The target is a PTS EIIB type-2 domain-containing protein from Helcococcus.

Target sequence: MKVLVCCANGAGTSMFMAQKVKQALKDLNIEAEVKHTSLSEGKNTSRNYDLVVCSTAFEKNFEDVKKLGVKVIGIRNILSVDEIKMKASEAGL

Starting minibinder: SNIEENMLAKEFIKEGRQAIKDGDIEAIEALIEEYENQLEFIPEAKKFLKTLKIVLKKLKEQA

The predicted pose of the binder on its target:
């Protein structure tokens, strides 16, 4: 599974979120390749991924790729492994 | 979690300072939106959020 984590600028905040996403998917026994990037770059590249994980603030920015079959998960508390696991389960992962 | 919250706040501030230095209006707008979403979890950077909004207003006035 190819996973893209998007935050505003793709720097340290997206790295922290990507680490939490890696842990959540590992806890669910899901094998994944996780990358992180900025919002602007992620909007251009998200169609190449199976899953996008972003802050709920940015869910709207990925509505177009949902039509292409890309799953999009918005996380309220980007440090919460439990929320990420819950949202992934709700999405059918 | 106060340790992780402090680390996240420092990273937001670092990213915001770089966006200000670059004059990157889109980056500042994205940071404000993301940070307002996270404010209940990391209130420590509240002063810096105000700074970002002031700088954004000034940059838009110059454009």

All structures and binding outcomes here come from a structure prediction model, and none has been measured in an assay.

## Mutant 1: A27M

What happens when A27M lengthens a small side chain in the binder's second helix?

Result: The mutation is predicted to be neutral, so the starting sequence remains the working design. Alanine only grazes the target's N9, while methionine rests against both A8 and N9. Nearby contacts shift, with binder E15 gaining target N9 and binder L31 losing it, so gains and losses may cancel.

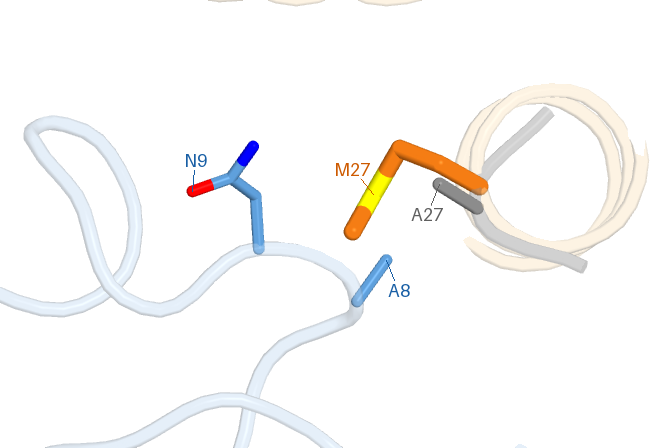
A27M beside target A8 and N9, with the old side chain in gray, the new one in orange and target residues in blue. Throughout, dashed lines are the polar contacts of just the one model drawn; some don't hold up in repeat predictions, and the text doesn't count them.

## Mutant 2: E4D

Does it matter if E4D shortens an acidic side chain in the first helix by one carbon?

Result: The mutant is predicted to bind better and becomes the working design. Aspartate keeps the salt bridge to target K20 and adds contact with target F16. Binder L8 also reaches F16 as binder E11 loses it, and binder I42 meets target L79. The shorter acid may let the helix sit more snugly while preserving the charge pair.

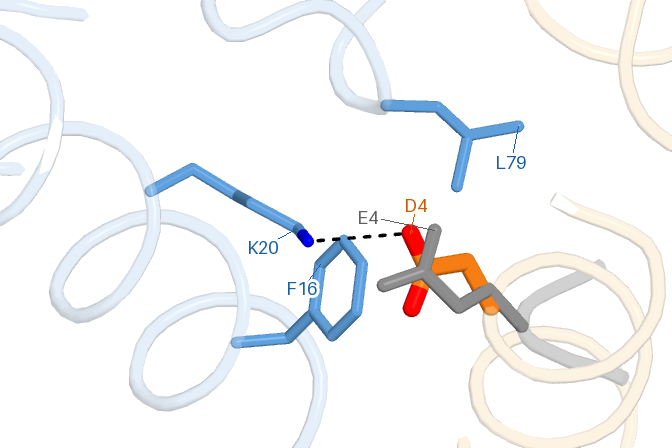
E4D with target F16, K20 and L79.

## Mutant 3: L31F

How does the second helix respond to an aromatic ring, introduced by L31F?

Result: This mutant comes out behind in the prediction, and leucine stays. L31 lies against A8 and N9 in a target loop. The ring may be too bulky there, but the mutant's placement is too uncertain to show its contacts.

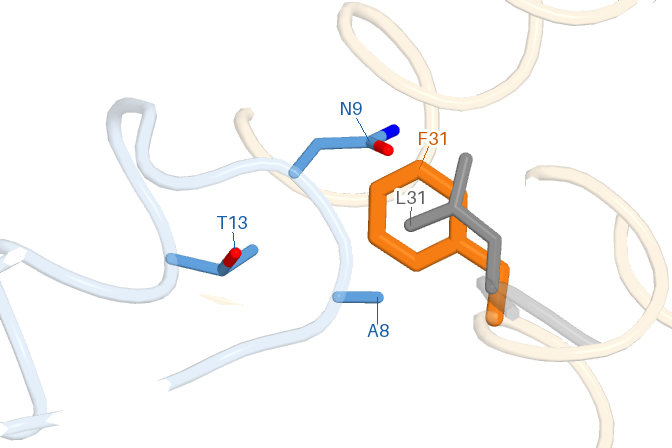
L31F next to target A8, N9 and T13.

## Mutant 4: N37F

What if N37F replaces a polar amide farther along that helix with a nonpolar ring?

Result: The change is predicted to be deleterious and is dropped. Asparagine sits lightly against target S55, T56, A57 and R76. This mostly polar patch may suit a large hydrophobic group poorly, although the model offers no dependable structure to check.

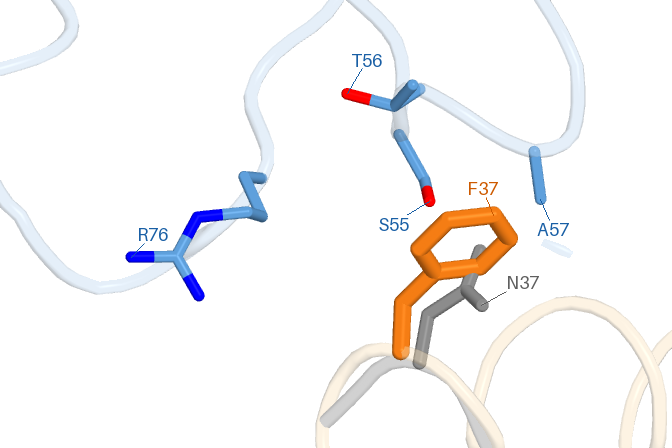
N37F among target S55, T56, A57 and R76.

## Mutant 5: F41W

What does enlarging a ring near the end of the second helix, with F41W, do?

Result: The modelled interface deteriorates, so F41 is retained. Phenylalanine leans on target R76 and N77, whereas tryptophan finds no lasting partner. Binder D4 and L8 also lose target F16, which suggests that the larger ring shifts how the binder sits.

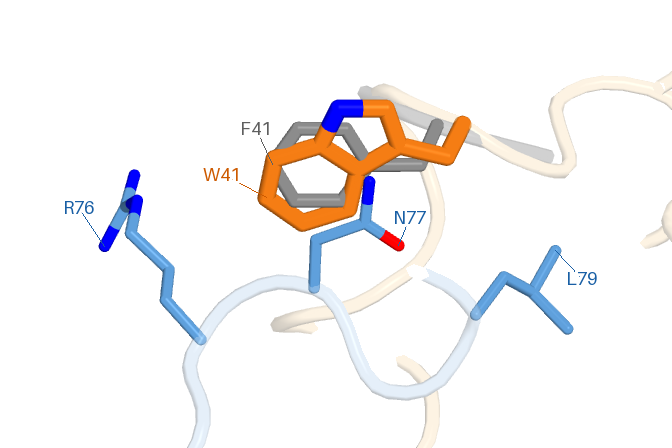
F41W with target R76, N77 and L79.

## Mutant 6: E15D/E33W/F41S

What comes of E15D/E33W/F41S, which shortens an acid in the first helix while adding one ring and removing another in the second?

Result: This is expected to be a far weaker binder, and none of the mutations is kept. In the working design, E15 hydrogen bonds to the backbone of target G12 and T13 and to the T13 side chain. Binder E33 meets target F58 and K60, and binder F41 meets target R76 and N77. Aspartate may be too short for those hydrogen bonds, but the new contacts are unresolved and no single mutation can be blamed.

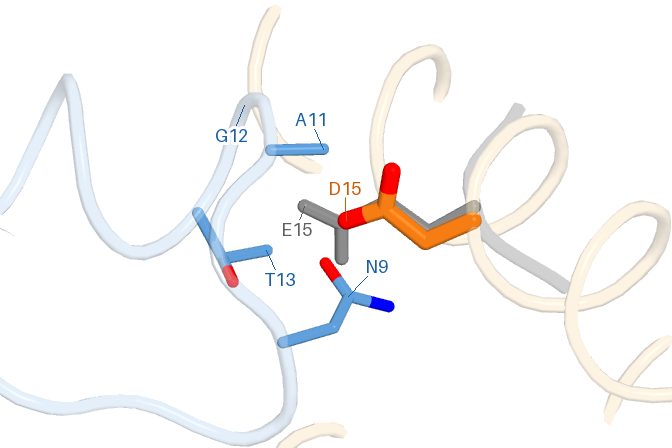
E15D facing target N9, A11, G12 and T13.

## Mutant 7: E40R

How does a charge reversal in the second helix, E40R, fare?

Result: The mutant is predicted to bind worse and is set aside. E40 forms a salt bridge with target R76. The model cannot place the mutant reliably, but turning that pair into two positive charges plausibly replaces attraction with repulsion.

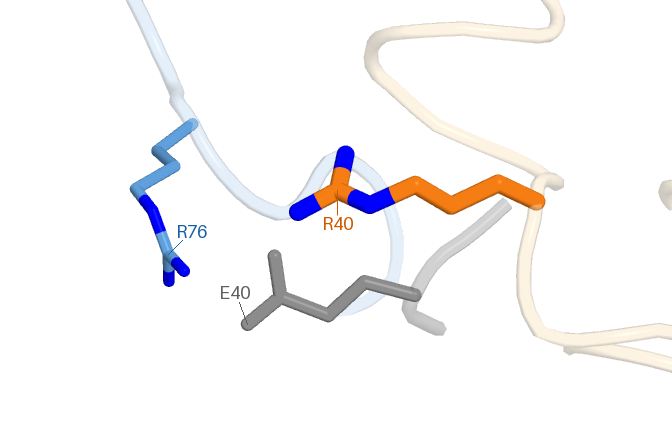
E40R near target R76, with the mutant overlaid on the working design's pose.

## Mutant 8: D4S

What happens when D4S puts a small, uncharged side chain near the start of the first helix?

Result: The prediction puts this mutant behind, and D4 stays. Serine loses both the salt bridge to target K20 and the contact with target F16, and merely brushes target L79. Gains elsewhere, including a hydrogen bond from binder N37 to target T56, apparently do not compensate.

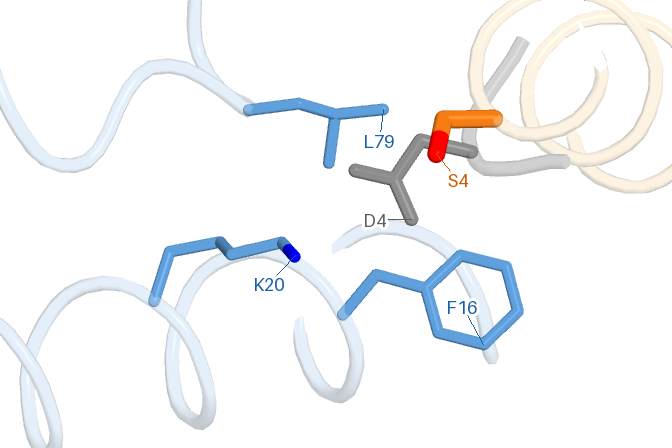
D4S alongside target F16, K20 and L79.

## Mutant 9: D4W

And what about a large aromatic at the same position, D4W?

Result: A weaker binder is expected, so the working design is unchanged. Tryptophan touches target F16 and K20 but cannot form aspartate's salt bridge. With both a small and a large neutral residue falling behind, negative charge seems to matter here, preferably on a short side chain.

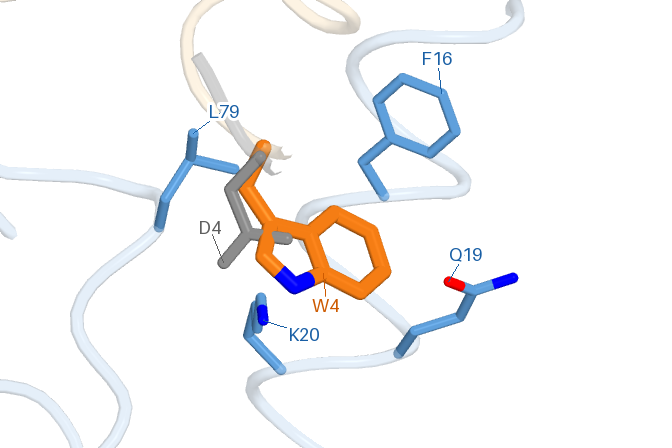
D4W with target F16, Q19, K20 and L79.

## Mutant 10: E33N

What is the effect of E33N, which trades an acid in the second helix for a shorter amide?

Result: It is predicted to be deleterious and is not carried forward. Glutamate lies against target F58 and pairs with target K60, while asparagine's contacts cannot be assigned with confidence. Asparagine may give up the charge pair without offering the F58 ring any extra nonpolar surface in return.

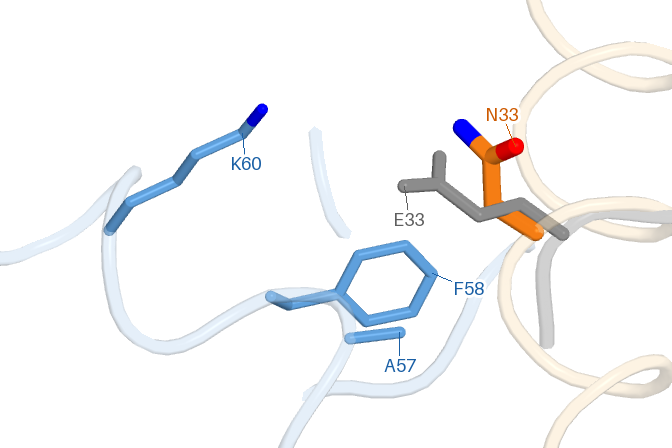
E33N beside target A57, F58 and K60.

## Mutant 11: F41N

Does the prediction change when F41N swaps the ring late in the second helix for a small polar group?

Result: The mutant comes out about level in the prediction, and the working design keeps F41. Asparagine has no persistent target contact, so the ring's contacts with target R76 and N77 disappear, as does a hydrogen bond from binder Y35 to target T13. The contacts do not explain why these losses cost so little.

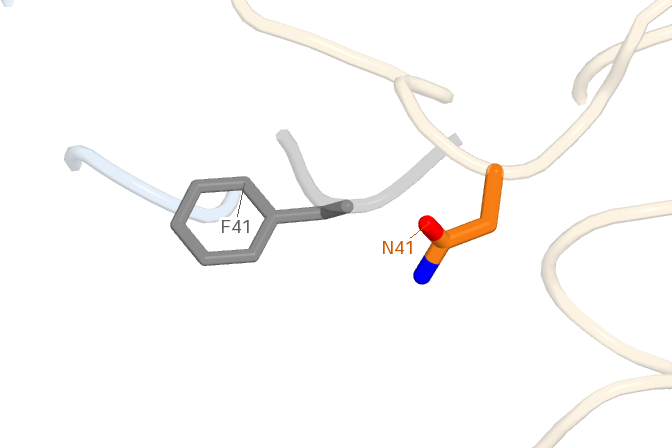
F41N, with the earlier binder overlaid on the new pose and no target residue close enough to draw.

## Mutant 12: E5L/E15Q/A30S

How does the design respond to E5L/E15Q/A30S, which removes two charges from the first helix and adds a hydroxyl to the second?

Result: It is predicted to bind far worse, and all three mutations are discarded. Beforehand, E5 skims target L79, E15 hydrogen bonds to target G12 and T13, and A30 touches target A8. No trustworthy arrangement emerges for the mutant. This is another large setback involving E15, which hints that its carboxylate matters, though neither mutant isolates it.

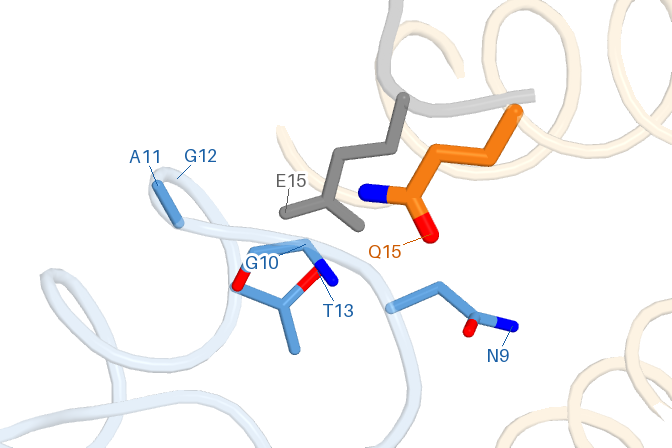
E15Q with target N9, G10, A11, G12 and T13.

## Mutant 13: E34V

What if E34V puts a branched hydrophobic residue in the middle of the second helix?

Result: Predicted binding weakens, and E34 is kept. Glutamate fits against target C7 and F58 and hydrogen bonds to the backbone of target A8. Valine's position is uncertain, but its side chain cannot make that bond, a likely reason for the decline.

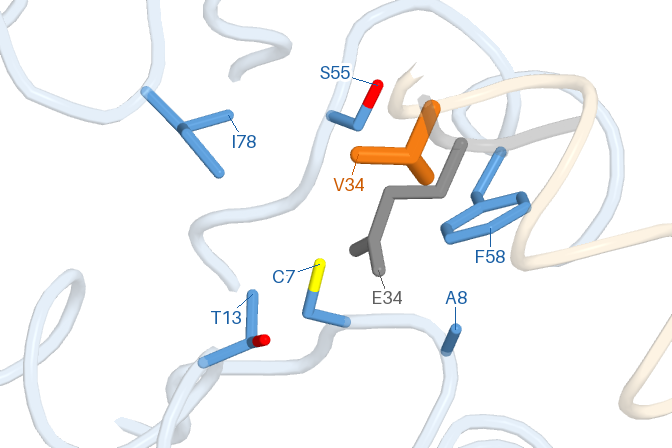
E34V among target C7, A8, T13, S55, F58 and I78.

## Mutant 14: F41M

How does F41M, a flexible hydrophobic chain in place of the second helix's ring, compare?

Result: The mutant falls behind in the prediction and is dropped. Whether methionine inherits the contacts with target R76 and N77 is unclear, because the model does not settle on a binding mode. Since asparagine is tolerated here, hydrophobicity alone cannot explain this position's preferences.

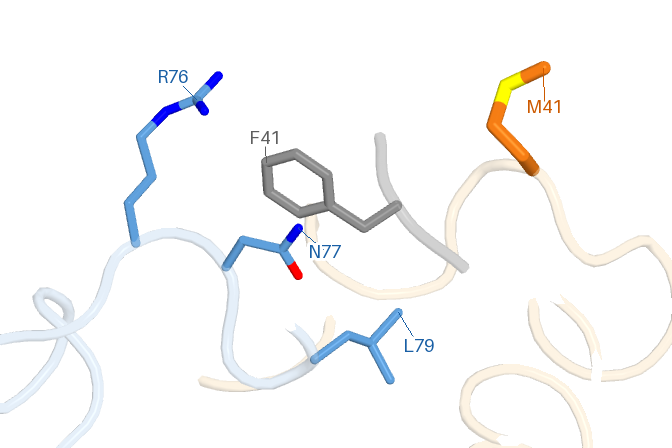
F41M overlaid on the working design's pose, with target R76, N77 and L79.

## Mutant 15: E40A

What happens when E40A trims an acid in the second helix to a methyl group?

Result: This is expected to be a weaker binder, so E40 remains. Alanine cannot form the salt bridge to target R76, and the mutant's docking is uncertain. Removing the charge and reversing it both hurt in the model, suggesting that the bridge itself contributes.

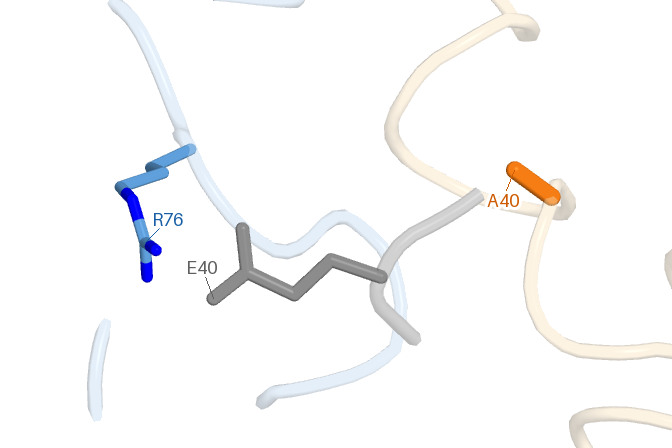
E40A near target R76, superimposed on the working design's pose.

## Mutant 16: E33V

What does E33V, a compact nonpolar replacement for an acid in the second helix, bring?

Result: The modelled interface improves greatly, and E33V joins E4D in the working design. Valine gives up the salt bridge to target K60 but stays against target F58. Binder E34 gains contact with target A8, and binder N37 now hydrogen bonds to target T56 and touches A57. Asparagine at position 33 also lacks the charge yet falls behind, so the benefit probably comes from a small hydrophobic group beside F58 that lets its neighbours settle in.

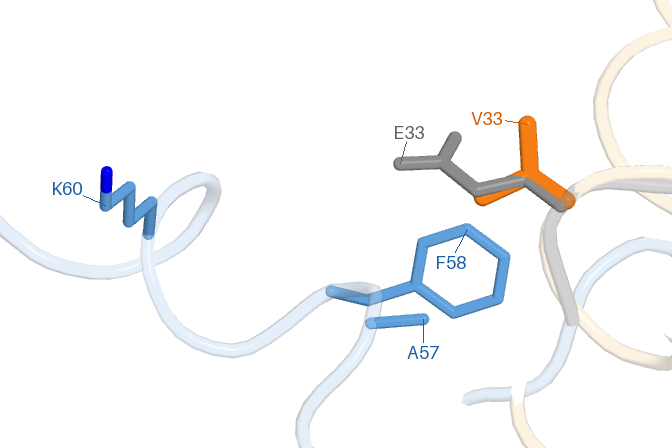
E33V with target A57, F58 and K60.

## Mutant 17: E11Y/A27T/N37W

What follows from E11Y/A27T/N37W, which adds an aromatic ring to each of the first two helices and a threonine to the second?

Result: The combination is predicted to be strongly deleterious and is not adopted. Tyrosine extends position 11's reach from target G12 to T13 and F16, while threonine, like alanine, hardly meets target N9. Tryptophan lies across target T56, A57 and R76, and a backbone hydrogen bond to R76 replaces asparagine's bond to T56. Binder Y35 also loses its hydrogen bond to target T13. The lost bonds may outweigh the added surface, but the mutations' effects cannot be separated.

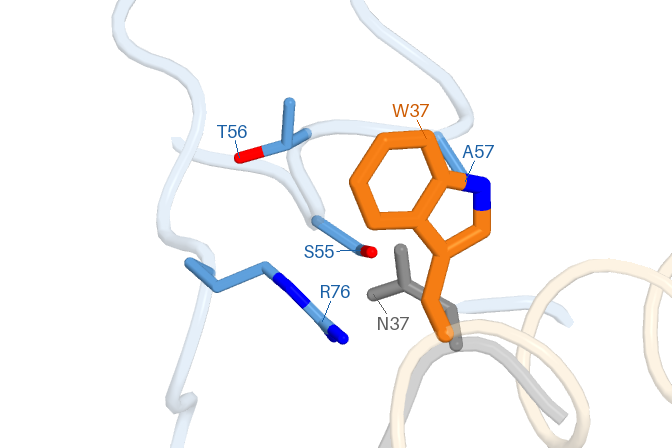
N37W beside target S55, T56, A57 and R76.

## Mutant 18: A27M

How does A27M, early in the second helix, behave now that D4 and V33 are present?

Result: This time it is predicted to bind worse, and alanine stays. Methionine again reaches target A8 and N9 while binder L31 loses N9. Now binder Y35 also loses its hydrogen bond to target T13, which may tip the balance. A mutation's predicted effect can depend on the rest of the sequence.

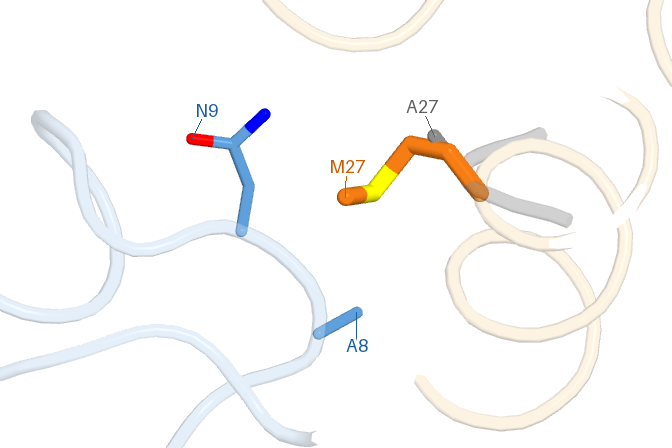
A27M with target A8 and N9.

## Mutant 19: M7Q/E11I/A30L

What about M7Q/E11I/A30L, which places an amide and a branched hydrophobic residue in the first helix and enlarges an alanine in the second?

Result: The mutant comes out ahead in the prediction, and all three mutations enter the working design. Glutamine rests on target F16, which methionine only grazes. Isoleucine keeps glutamate's contact with target G12 and adds F16. Leucine extends beyond alanine's partner, target A8, to L39 and F58. Fuller coverage of the target's two phenylalanines is a plausible explanation, though no one mutation can take the credit.

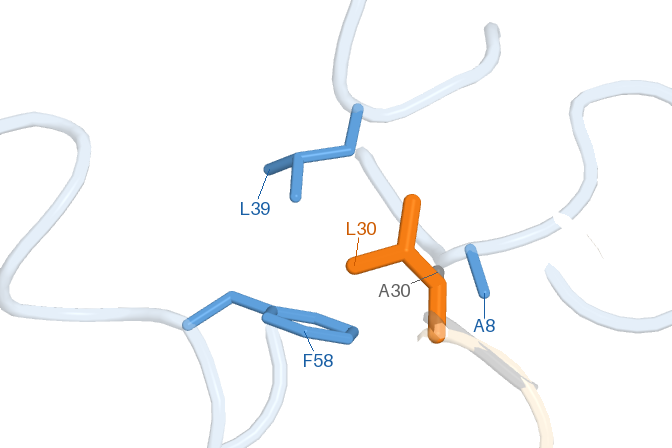
A30L next to target A8, L39 and F58.

## What this target wants from a binder

The best design overall is mutant 19, which carries E4D/M7Q/E11I/A30L/E33V. It is predicted to bind far better than the starting design, and its interface is modelled with confidence.

Final sequence: SNIDENQLAKIFIKEGRQAIKDGDIEAIELLIVEYENQLEFIPEAKKFLKTLKIVLKKLKEQA

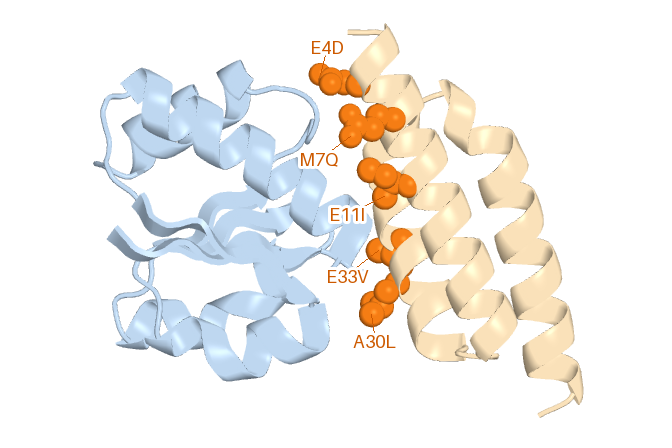
The whole final complex, with the target in pale blue, the binder in pale orange and side chains that differ from the start as orange spheres.

The predictions favor modestly sized side chains against target F16 and F58. The clearest case is binder position 33, where valine beside F58 does far better than glutamate, despite losing a salt bridge. On the binder, L30 also covers F58, while Q7, L8 and I11 cover F16, although Q7, I11 and L30 are supported only as a group.

They also favor acids at particular binder positions: a short one at 4 for target K20, and glutamates at 40 for target R76 and at 34 for the backbone of target A8. Binder E15, bonded to target G12 and T13, looks worth keeping, though the evidence comes from combined mutations. Binder N37 supplies a hydrogen bond to target T56. Binder Y35 bonds to target T13, and binder Q38 to the backbone of target R76 and I78, but neither is tested by mutation.

The predictions argue against removing those acids, placing asparagine at binder position 33, or introducing bulky aromatics at 4, 31 and 37. Position 41 accepts phenylalanine or asparagine but does worse with tryptophan or methionine. Methionine at 27 touches more of the target without any predicted gain, so a new contact is best judged alongside whatever it displaces.